# Reading a nanobody interface on the kexin P domain

Our target is the P/Homo B domain of kexin from Candida albicans.

Target sequence: VKPQAWYYSDIIEVNQTITTTPEQKAPSKRDSPQKIIHSSVNVSEKDLKIMNVERVEHITVKVNIDSTYRGRVGMRIISPTGVISDLATFRVNDASTRGFQNWTFMSVAHWGETGIGEWKVEVFVDDSKGDQVEINFKDWQFRIFGESID

Starting nanobody, numbered sequentially rather than by an antibody scheme: QVQLVESGGGMVQPGGSLRLSCAASGFTGTFQLSSWVRRAPGKGPEWVSTIYSDGDYIDYADSVKGRFTISRDNAKNTLYLQMNSLKPEDTALYYCAKVGDSSSRFDWYWGQGTQVTVSS

The predicted pose of the binder on its target:
Amino acid sequence: VKPQAWYYSDIIEVNQTITTTPEQKAPSKRDSPQKIIHSSVNVSEKDLKIMNVERVEHITVKVNIDSTYRGRVGMRIISPTGVISDLATFRVNDASTRGFQNWTFMSVAHWGETGIGEWKVEVFVDDSKGDQVEINFKDWQFRIFGESID
Amino acid sequence: QVQLVESGGGMVQPGGSLRLSCAASGFTGTFQLSSWVRRAPGKGPEWVSTIYSDGDYIDYADSVKGRFTISRDNAKNTLYLQMNSLKPEDTALYYCAKVGDSSSRFDWYWGQGTQVTVSS
């Protein structure tokens, strides 16, 4: 059975990689704070009205992320009003090399928001261990499940 | 027609325990994730816990860590929430939510909820 009302984005291709390094080249000192992959989708009022969505209840984010150490992958989404959901947190015992394949995260933290505006995702890596971890953020798809206008 | 039916709710005194169940029917694949979400009177929904299909990824809200345990029985297609050391603030309608992964489109399913009341 289908949900009452929802919006969904196209698949958003990112195709960006982070590699942590045990053998750090001698880059500028500012390179380290810039290991976050950013991507966004804009949700217009028209889009939500066409899809019969008045107000957010929950969201999902489906991702494809390759990783050499899955538990070192972090991910969050930021709503247009600045509310943050931590979708993936660091889990030191999750040493899977399979990453997140068509993997769906869910959040109810945005319940009651209009949903209109820019939704931003950030993918980052736990580089605190000094070993090499590689992450490739391939794509994502965003969906809002919400109260119908009717 | 996928159906999720929660059970195991009831009235319990503070410090008590309950085990919630969510039985799924009408689905032939594997759910990608299964979650418990609760809604206290006059409040918005609060995520409680999630277990993912590969079994290696389980997470809990800070408010329930150490007291609640999510689990599943794949043979029975049933999700569980063991709730120990219950507090009055755990009083809520508890919903099972699941995402299917058997089609080219994500399907999100909710149950009807089971009431948990913690009071002396």
């Amino acid at each position: 059975v289908k949900p009452q009302a929802w919006y969904y984005s196209d698949i958003i291709e990112v195709n960006q990689t982070i590699t942590t390094t045990p053998e750090q080249k001698a880059p500028s000192k500012r390179d380290s704070p810039q290991k976050i992959i950013h991507s966004s989708v804009n949700v217009s009022e028209k889009d939500l009205k066409i899809m019969n969505v008045e107000r957010v209840e929950h969201i999902t984010v489906k991702v494809n992320i390759d990783s050499t150490y899955r538990g070192r992958v972090g991910m969050r989404i930021i709503s247009p009003t600045g509310v943050i959901s931590d979708l993936a947190t660091f889990r030191v015992n999750d040493a899977s090399t399979r990453g997140f394949q068509n993997w769906t995260f869910m959040s109810v933290a945005h319940w009651g928001e209009t949903g209109i505006g820019e939704w931003k995702v950030e993918v980052f890596v736990d580089d605190s261990k000094g070993d090499q971890v590689e992450i490739n953020f391939k794509d994502w798809q965003f969906r809002i499940f919400g109260e119908s206008i009717d | 027609q996928v159906q999720l039916v929660e059970s195991g709710g009831g009235m319990v005194q503070p410090g008590g325990s309950l085990r919630l169940s969510c039985a799924a029917s009408g689905f032939t694949g594997t759910f990608q994730l299964s979650s418990w979400v609760r809604r206290a009177p006059g409040k918005g929904p609060e995520w409680v816990s999630t277990i993912y299909s590969d079994g290696d990824y389980i997470d809990y809200a800070d408010s329930v860590k150490g007291r609640f345990t999510i689990s599943r029985d794949n043979a029975k297609n049933t999700l569980y929430l063991q709730m120990n050391s219950l507090k009055p603030e755990d009083t809520a309608l508890y919903y099972c939510a699941k995402v299917g992964d058997s089609s080219s489109r994500f399907d999100w399913y909710w149950g009807q909820g089971t009431q948990v009341t913690v009071s002396s």

Every structure and binding outcome we discuss is computed, and none is measured.

## 1. Y57D

We begin in CDR2 with Y57D, which gives a far poorer predicted binder. Our Tyr57 rests against the target's Arg91, Phe100 and Trp103, whereas with aspartate the nanobody cannot be placed reliably. An acid near an arginine may look appealing, but it probably cannot replace a broad ring among aromatic neighbours. The starting design remains the current lead.

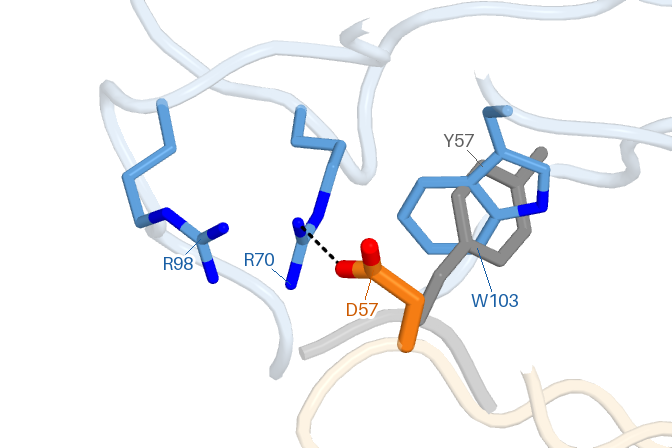
Y57D near target Arg70, Arg98 and Trp103 (blue), with the old binder laid onto the new pose, the old side chain gray and the new orange. Throughout, dashed lines are the polar contacts of just the one model drawn; the text goes by what most predictions agree on, which may be fewer bonds.

## 2. L33F/W108Q

This step pairs swaps in CDR1 and CDR3, L33F/W108Q, and predicted binding is essentially unchanged. Phe33 keeps leucine's contact with target Thr104 and adds Met106. Our Trp108 hydrogen-bonds to target His58 and lies against His58, Met106 and Phe145, while glutamine retains only Phe145. A gain may offset a loss, but we cannot separate the two, and neither swap is kept.

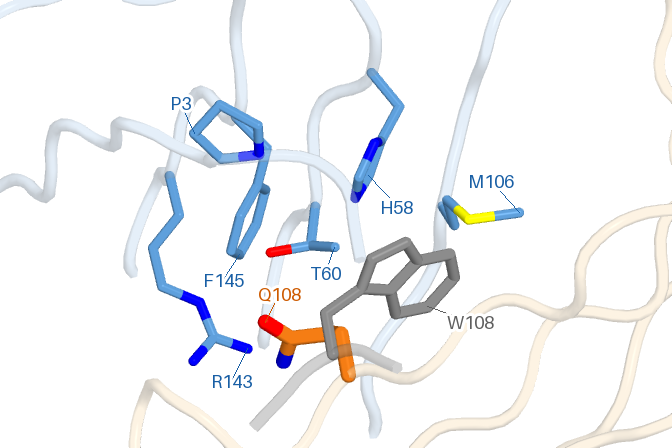
W108Q with target Pro3, His58, Thr60, Met106, Arg143 and Phe145.

## 3. Y52W

Back in CDR2, Y52W makes a better predicted binder. Tyrosine touches only Trp103 on the target. Tryptophan keeps that contact, reaches Phe105 and hydrogen-bonds to the backbone of Thr104, so its larger ring plausibly covers this strand more fully. This becomes the current lead.

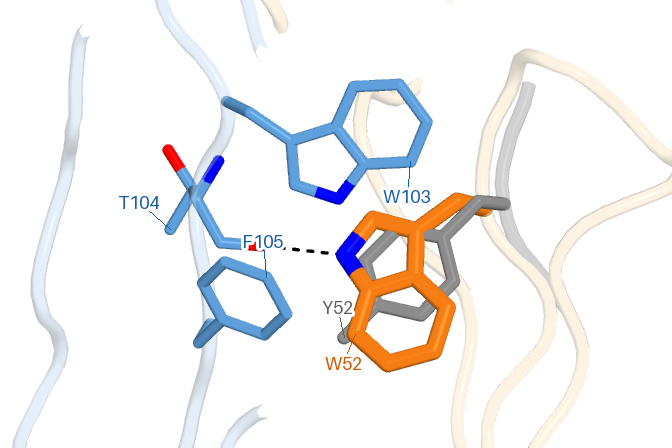
Y52W beside target Trp103, Thr104 and Phe105.

## 4. F106W

With F106W, in CDR3, we probably have a poorer predicted binder. Our Phe106 lies against target Thr60, Thr104, Arg143 and Phe145. Tryptophan trades Thr60 and Phe145 for Trp6 and Lys62, suggesting that the bigger ring has to sit differently. We keep phenylalanine.

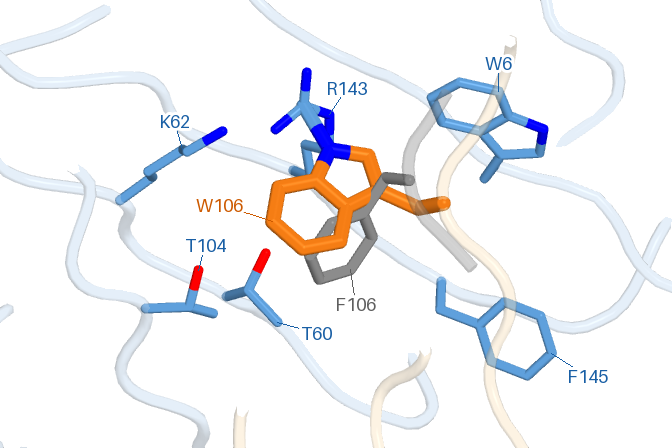
F106W among target Trp6, Thr60, Lys62, Thr104, Arg143 and Phe145.

## 5. W52Y/W108P

Now W52Y/W108P restores the CDR2 tyrosine and puts proline in CDR3, and the result is a better predicted binder. Tyr52 gives up the backbone hydrogen bond but still meets target Trp103 and Phe105. Pro108 loses the hydrogen bond to target His58 yet touches His58, Thr60, Met106 and Phe145, just as tryptophan does. Our Ala97 and Val99 also reach target Met106 and Thr104, respectively.

We carry both swaps forward. Notice that the current lead now differs from the start only at position 108, so its advantage over the start belongs to proline. Perhaps a compact residue lets its neighbours settle closer.

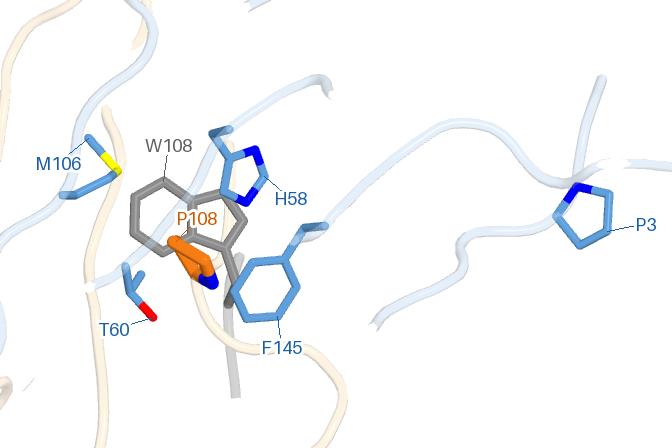
W108P with target Pro3, His58, Thr60, Met106 and Phe145.

## 6. Y52I

The CDR2 swap Y52I yields a much poorer predicted binder. Where tyrosine meets target Trp103 and Phe105, isoleucine leaves us with no trustworthy arrangement of the complex. Both tyrosine and tryptophan are accommodated here, so I infer that this patch favors a flat ring over a branched hydrocarbon. Tyr52 stays.

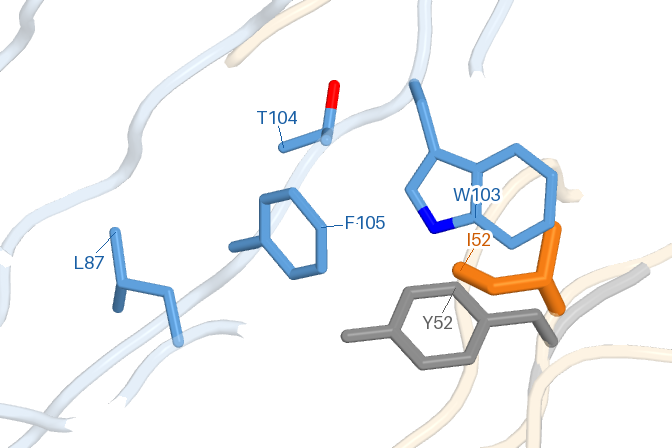
Y52I near target Leu87, Trp103, Thr104 and Phe105.

## 7. S102T

Adding a methyl group in CDR3 through S102T gives a slightly poorer predicted binder. Serine grazes target Lys62 and Arg143, and threonine makes no consistent contact. Our Ser104 and Phe106 gain contacts while our Ala97 and Val99 lose theirs. The branched side chain may nudge the loop, and we leave the current lead as it is.

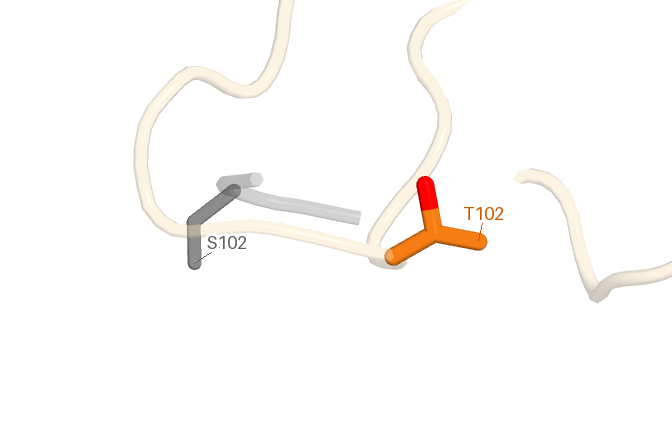
S102T, with the old binder laid onto the new pose and no target residue close enough to draw.

## 8. F106N

F106N puts a small amide in CDR3, and this variant is a poorer predicted binder. In the current lead, Phe106 only brushes target Gln4, and asparagine only brushes Trp6, which explains little. Our Ser102 and Ser103 gain hydrogen bonds, but our Ala97 and Val99 lose their packing, so the cost may be indirect. We drop the swap.

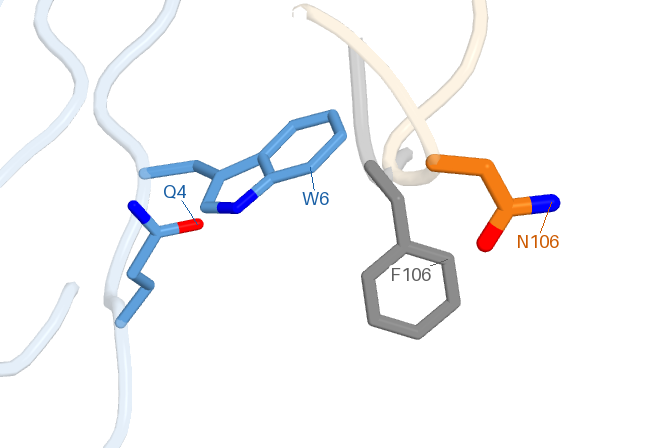
F106N beside target Gln4 and Trp6.

## 9. Y57F

Removing a hydroxyl from CDR2 with Y57F produces a poorer predicted binder. The ring still lies against target Arg70, Arg91, Phe100 and Trp103, and even adds Phe105, but the hydrogen bond to Arg91 disappears. Contacts also shift elsewhere. Taken with Y57D, this suggests that both ring and hydroxyl matter, and tyrosine stays.

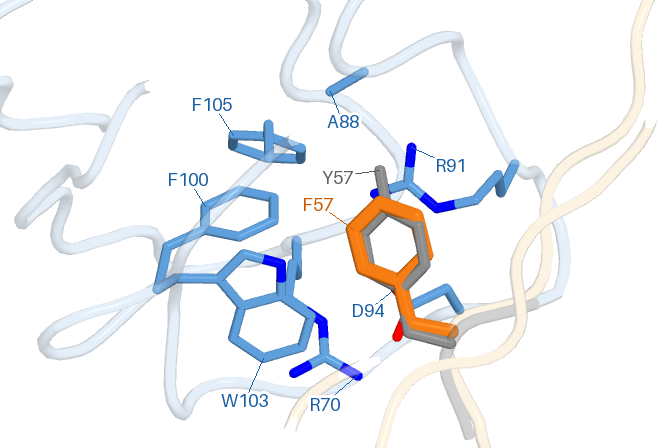
Y57F among target Arg70, Ala88, Arg91, Asp94, Phe100, Trp103 and Phe105.

## 10. P108D

P108D brings a negative charge into CDR3 and makes a slightly better predicted binder. Aspartate keeps proline's contacts with target His58 and Phe145, lets go of Thr60 and Met106, and hydrogen-bonds to His58. Our framework Trp110 also gains a hydrogen bond to that histidine, although our Gln32 and Asp59 lose bonds elsewhere. Polar pairing around the histidine may narrowly outweigh the losses. This is now the current lead.

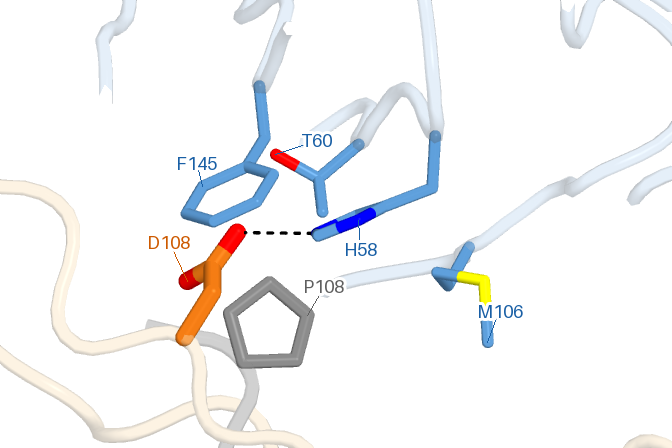
P108D with target His58, Thr60, Met106 and Phe145.

## 11. D108K

Reverse that charge with D108K, and we get a far poorer predicted binder. Aspartate's contacts with target His58 and Phe145 give way to a complex too uncertain to interpret. Neutral residues are tolerated here, so losing the acid is unlikely to be the whole story. More plausibly, a long, positive side chain suits a surface bearing His58 and Arg143 badly. We retain Asp108.

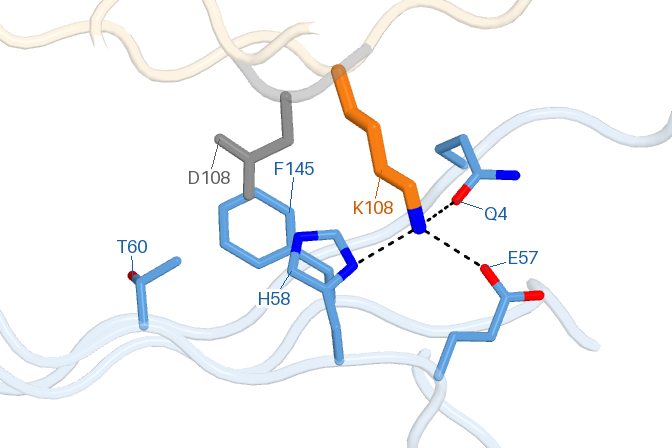
D108K near target Gln4, Glu57, His58, Thr60 and Phe145.

## 12. V99I

This step, V99I, lengthens a CDR3 side chain by one carbon and gives a better predicted binder. Valine touches target Thr60, whereas isoleucine rests against His58 and Met106. The extra reach probably improves the hydrophobic fit beside the methionine, which our residue 108 no longer contacts. Ile99 joins the current lead.

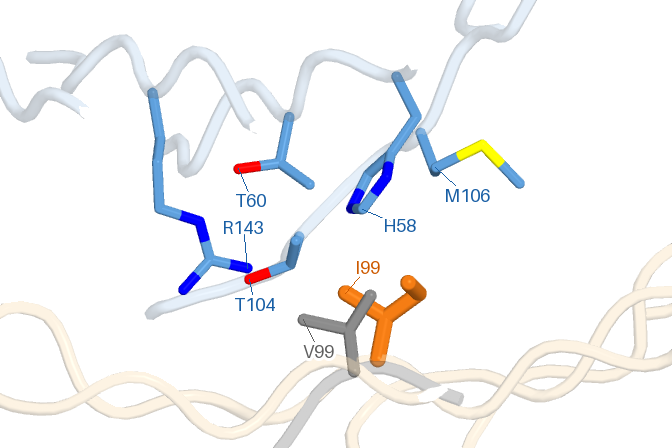
V99I among target His58, Thr60, Thr104, Met106 and Arg143.

## 13. S103G

S103G removes a CDR3 side chain, and the variant is probably a poorer predicted binder. Serine skims target Trp6, Tyr8, Lys62 and Gln141, while glycine skims only Lys62. Our Ile99 also loses target His58, and our Phe106 loses target Phe145. Glycine's flexibility might loosen the loop, though that is tentative. We keep serine.

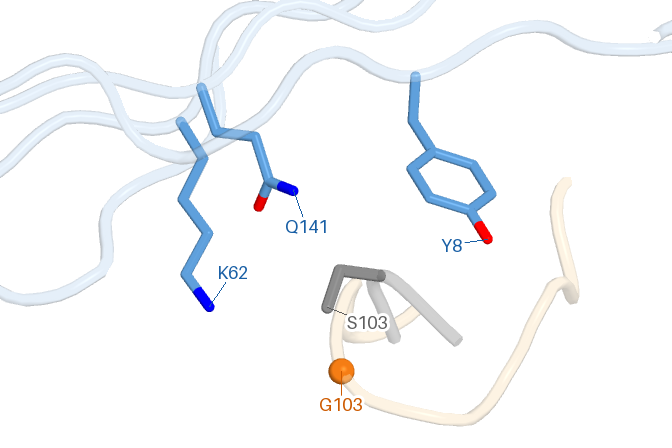
S103G near target Tyr8, Lys62 and Gln141.

## 14. F106W

We revisit F106W, now with Ile99 and Asp108 in the same loop, and find a far poorer predicted binder. Here phenylalanine sits against target Gln4, Trp6 and Phe145, but tryptophan hardly reaches even Trp6. In CDR1, our Gln32 gains hydrogen bonds while our Leu33 loses target Phe105 and Met106. The bulkier ring seems harder to accommodate in this setting, and the swap is set aside.

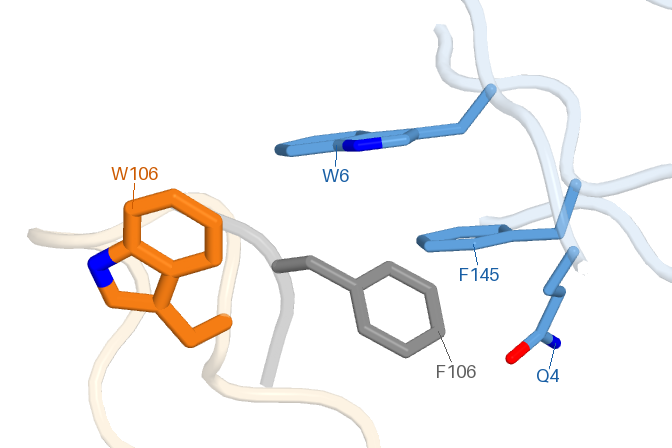
F106W beside target Gln4, Trp6 and Phe145.

## What this target wants

The best design overall comes from step 12. It differs from the start by V99I/W108D and is a far better predicted binder, with a confidently modelled interface.

Final sequence: QVQLVESGGGMVQPGGSLRLSCAASGFTGTFQLSSWVRRAPGKGPEWVSTIYSDGDYIDYADSVKGRFTISRDNAKNTLYLQMNSLKPEDTALYYCAKIGDSSSRFDDYWGQGTQVTVSS

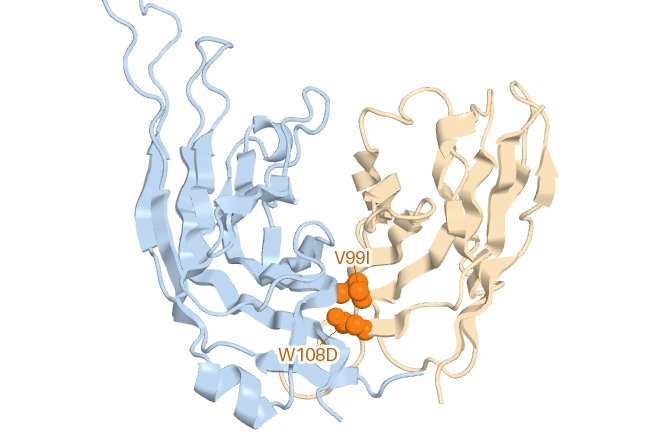
The whole final complex, with the target pale blue, the binder pale orange and the side chains that differ from the start as orange spheres.

In CDR2, the predictions favor aromatic rings around target Trp103: tyrosine or tryptophan at 52, and tyrosine, hydroxyl included, at 57. Beside them, our Asp54 forms salt bridges with target Arg70 and Arg98, although no swap tests it.

In CDR3, they favor isoleucine at 99, against target His58 and Met106, and phenylalanine at 106, against target Gln4, Trp6 and Phe145. Position 108 does best with a compact residue, aspartate slightly ahead of proline. In the final model, that aspartate hydrogen-bonds to target His58 and forms a salt bridge with Arg143.

Hydrophobic contacts extend the modelled interface. Our Leu33 lies along target Thr104, Phe105 and Met106, and our framework residues Val37, Pro45 and Trp110, also untested, together cover target Val108 and Trp111.

The predictions argue most strongly against losing the ring at binder position 52 or 57, placing lysine at 108, or enlarging 106 to tryptophan. Asparagine at 106 is also disfavored, and weaker evidence supports leaving the serines at 102 and 103 alone.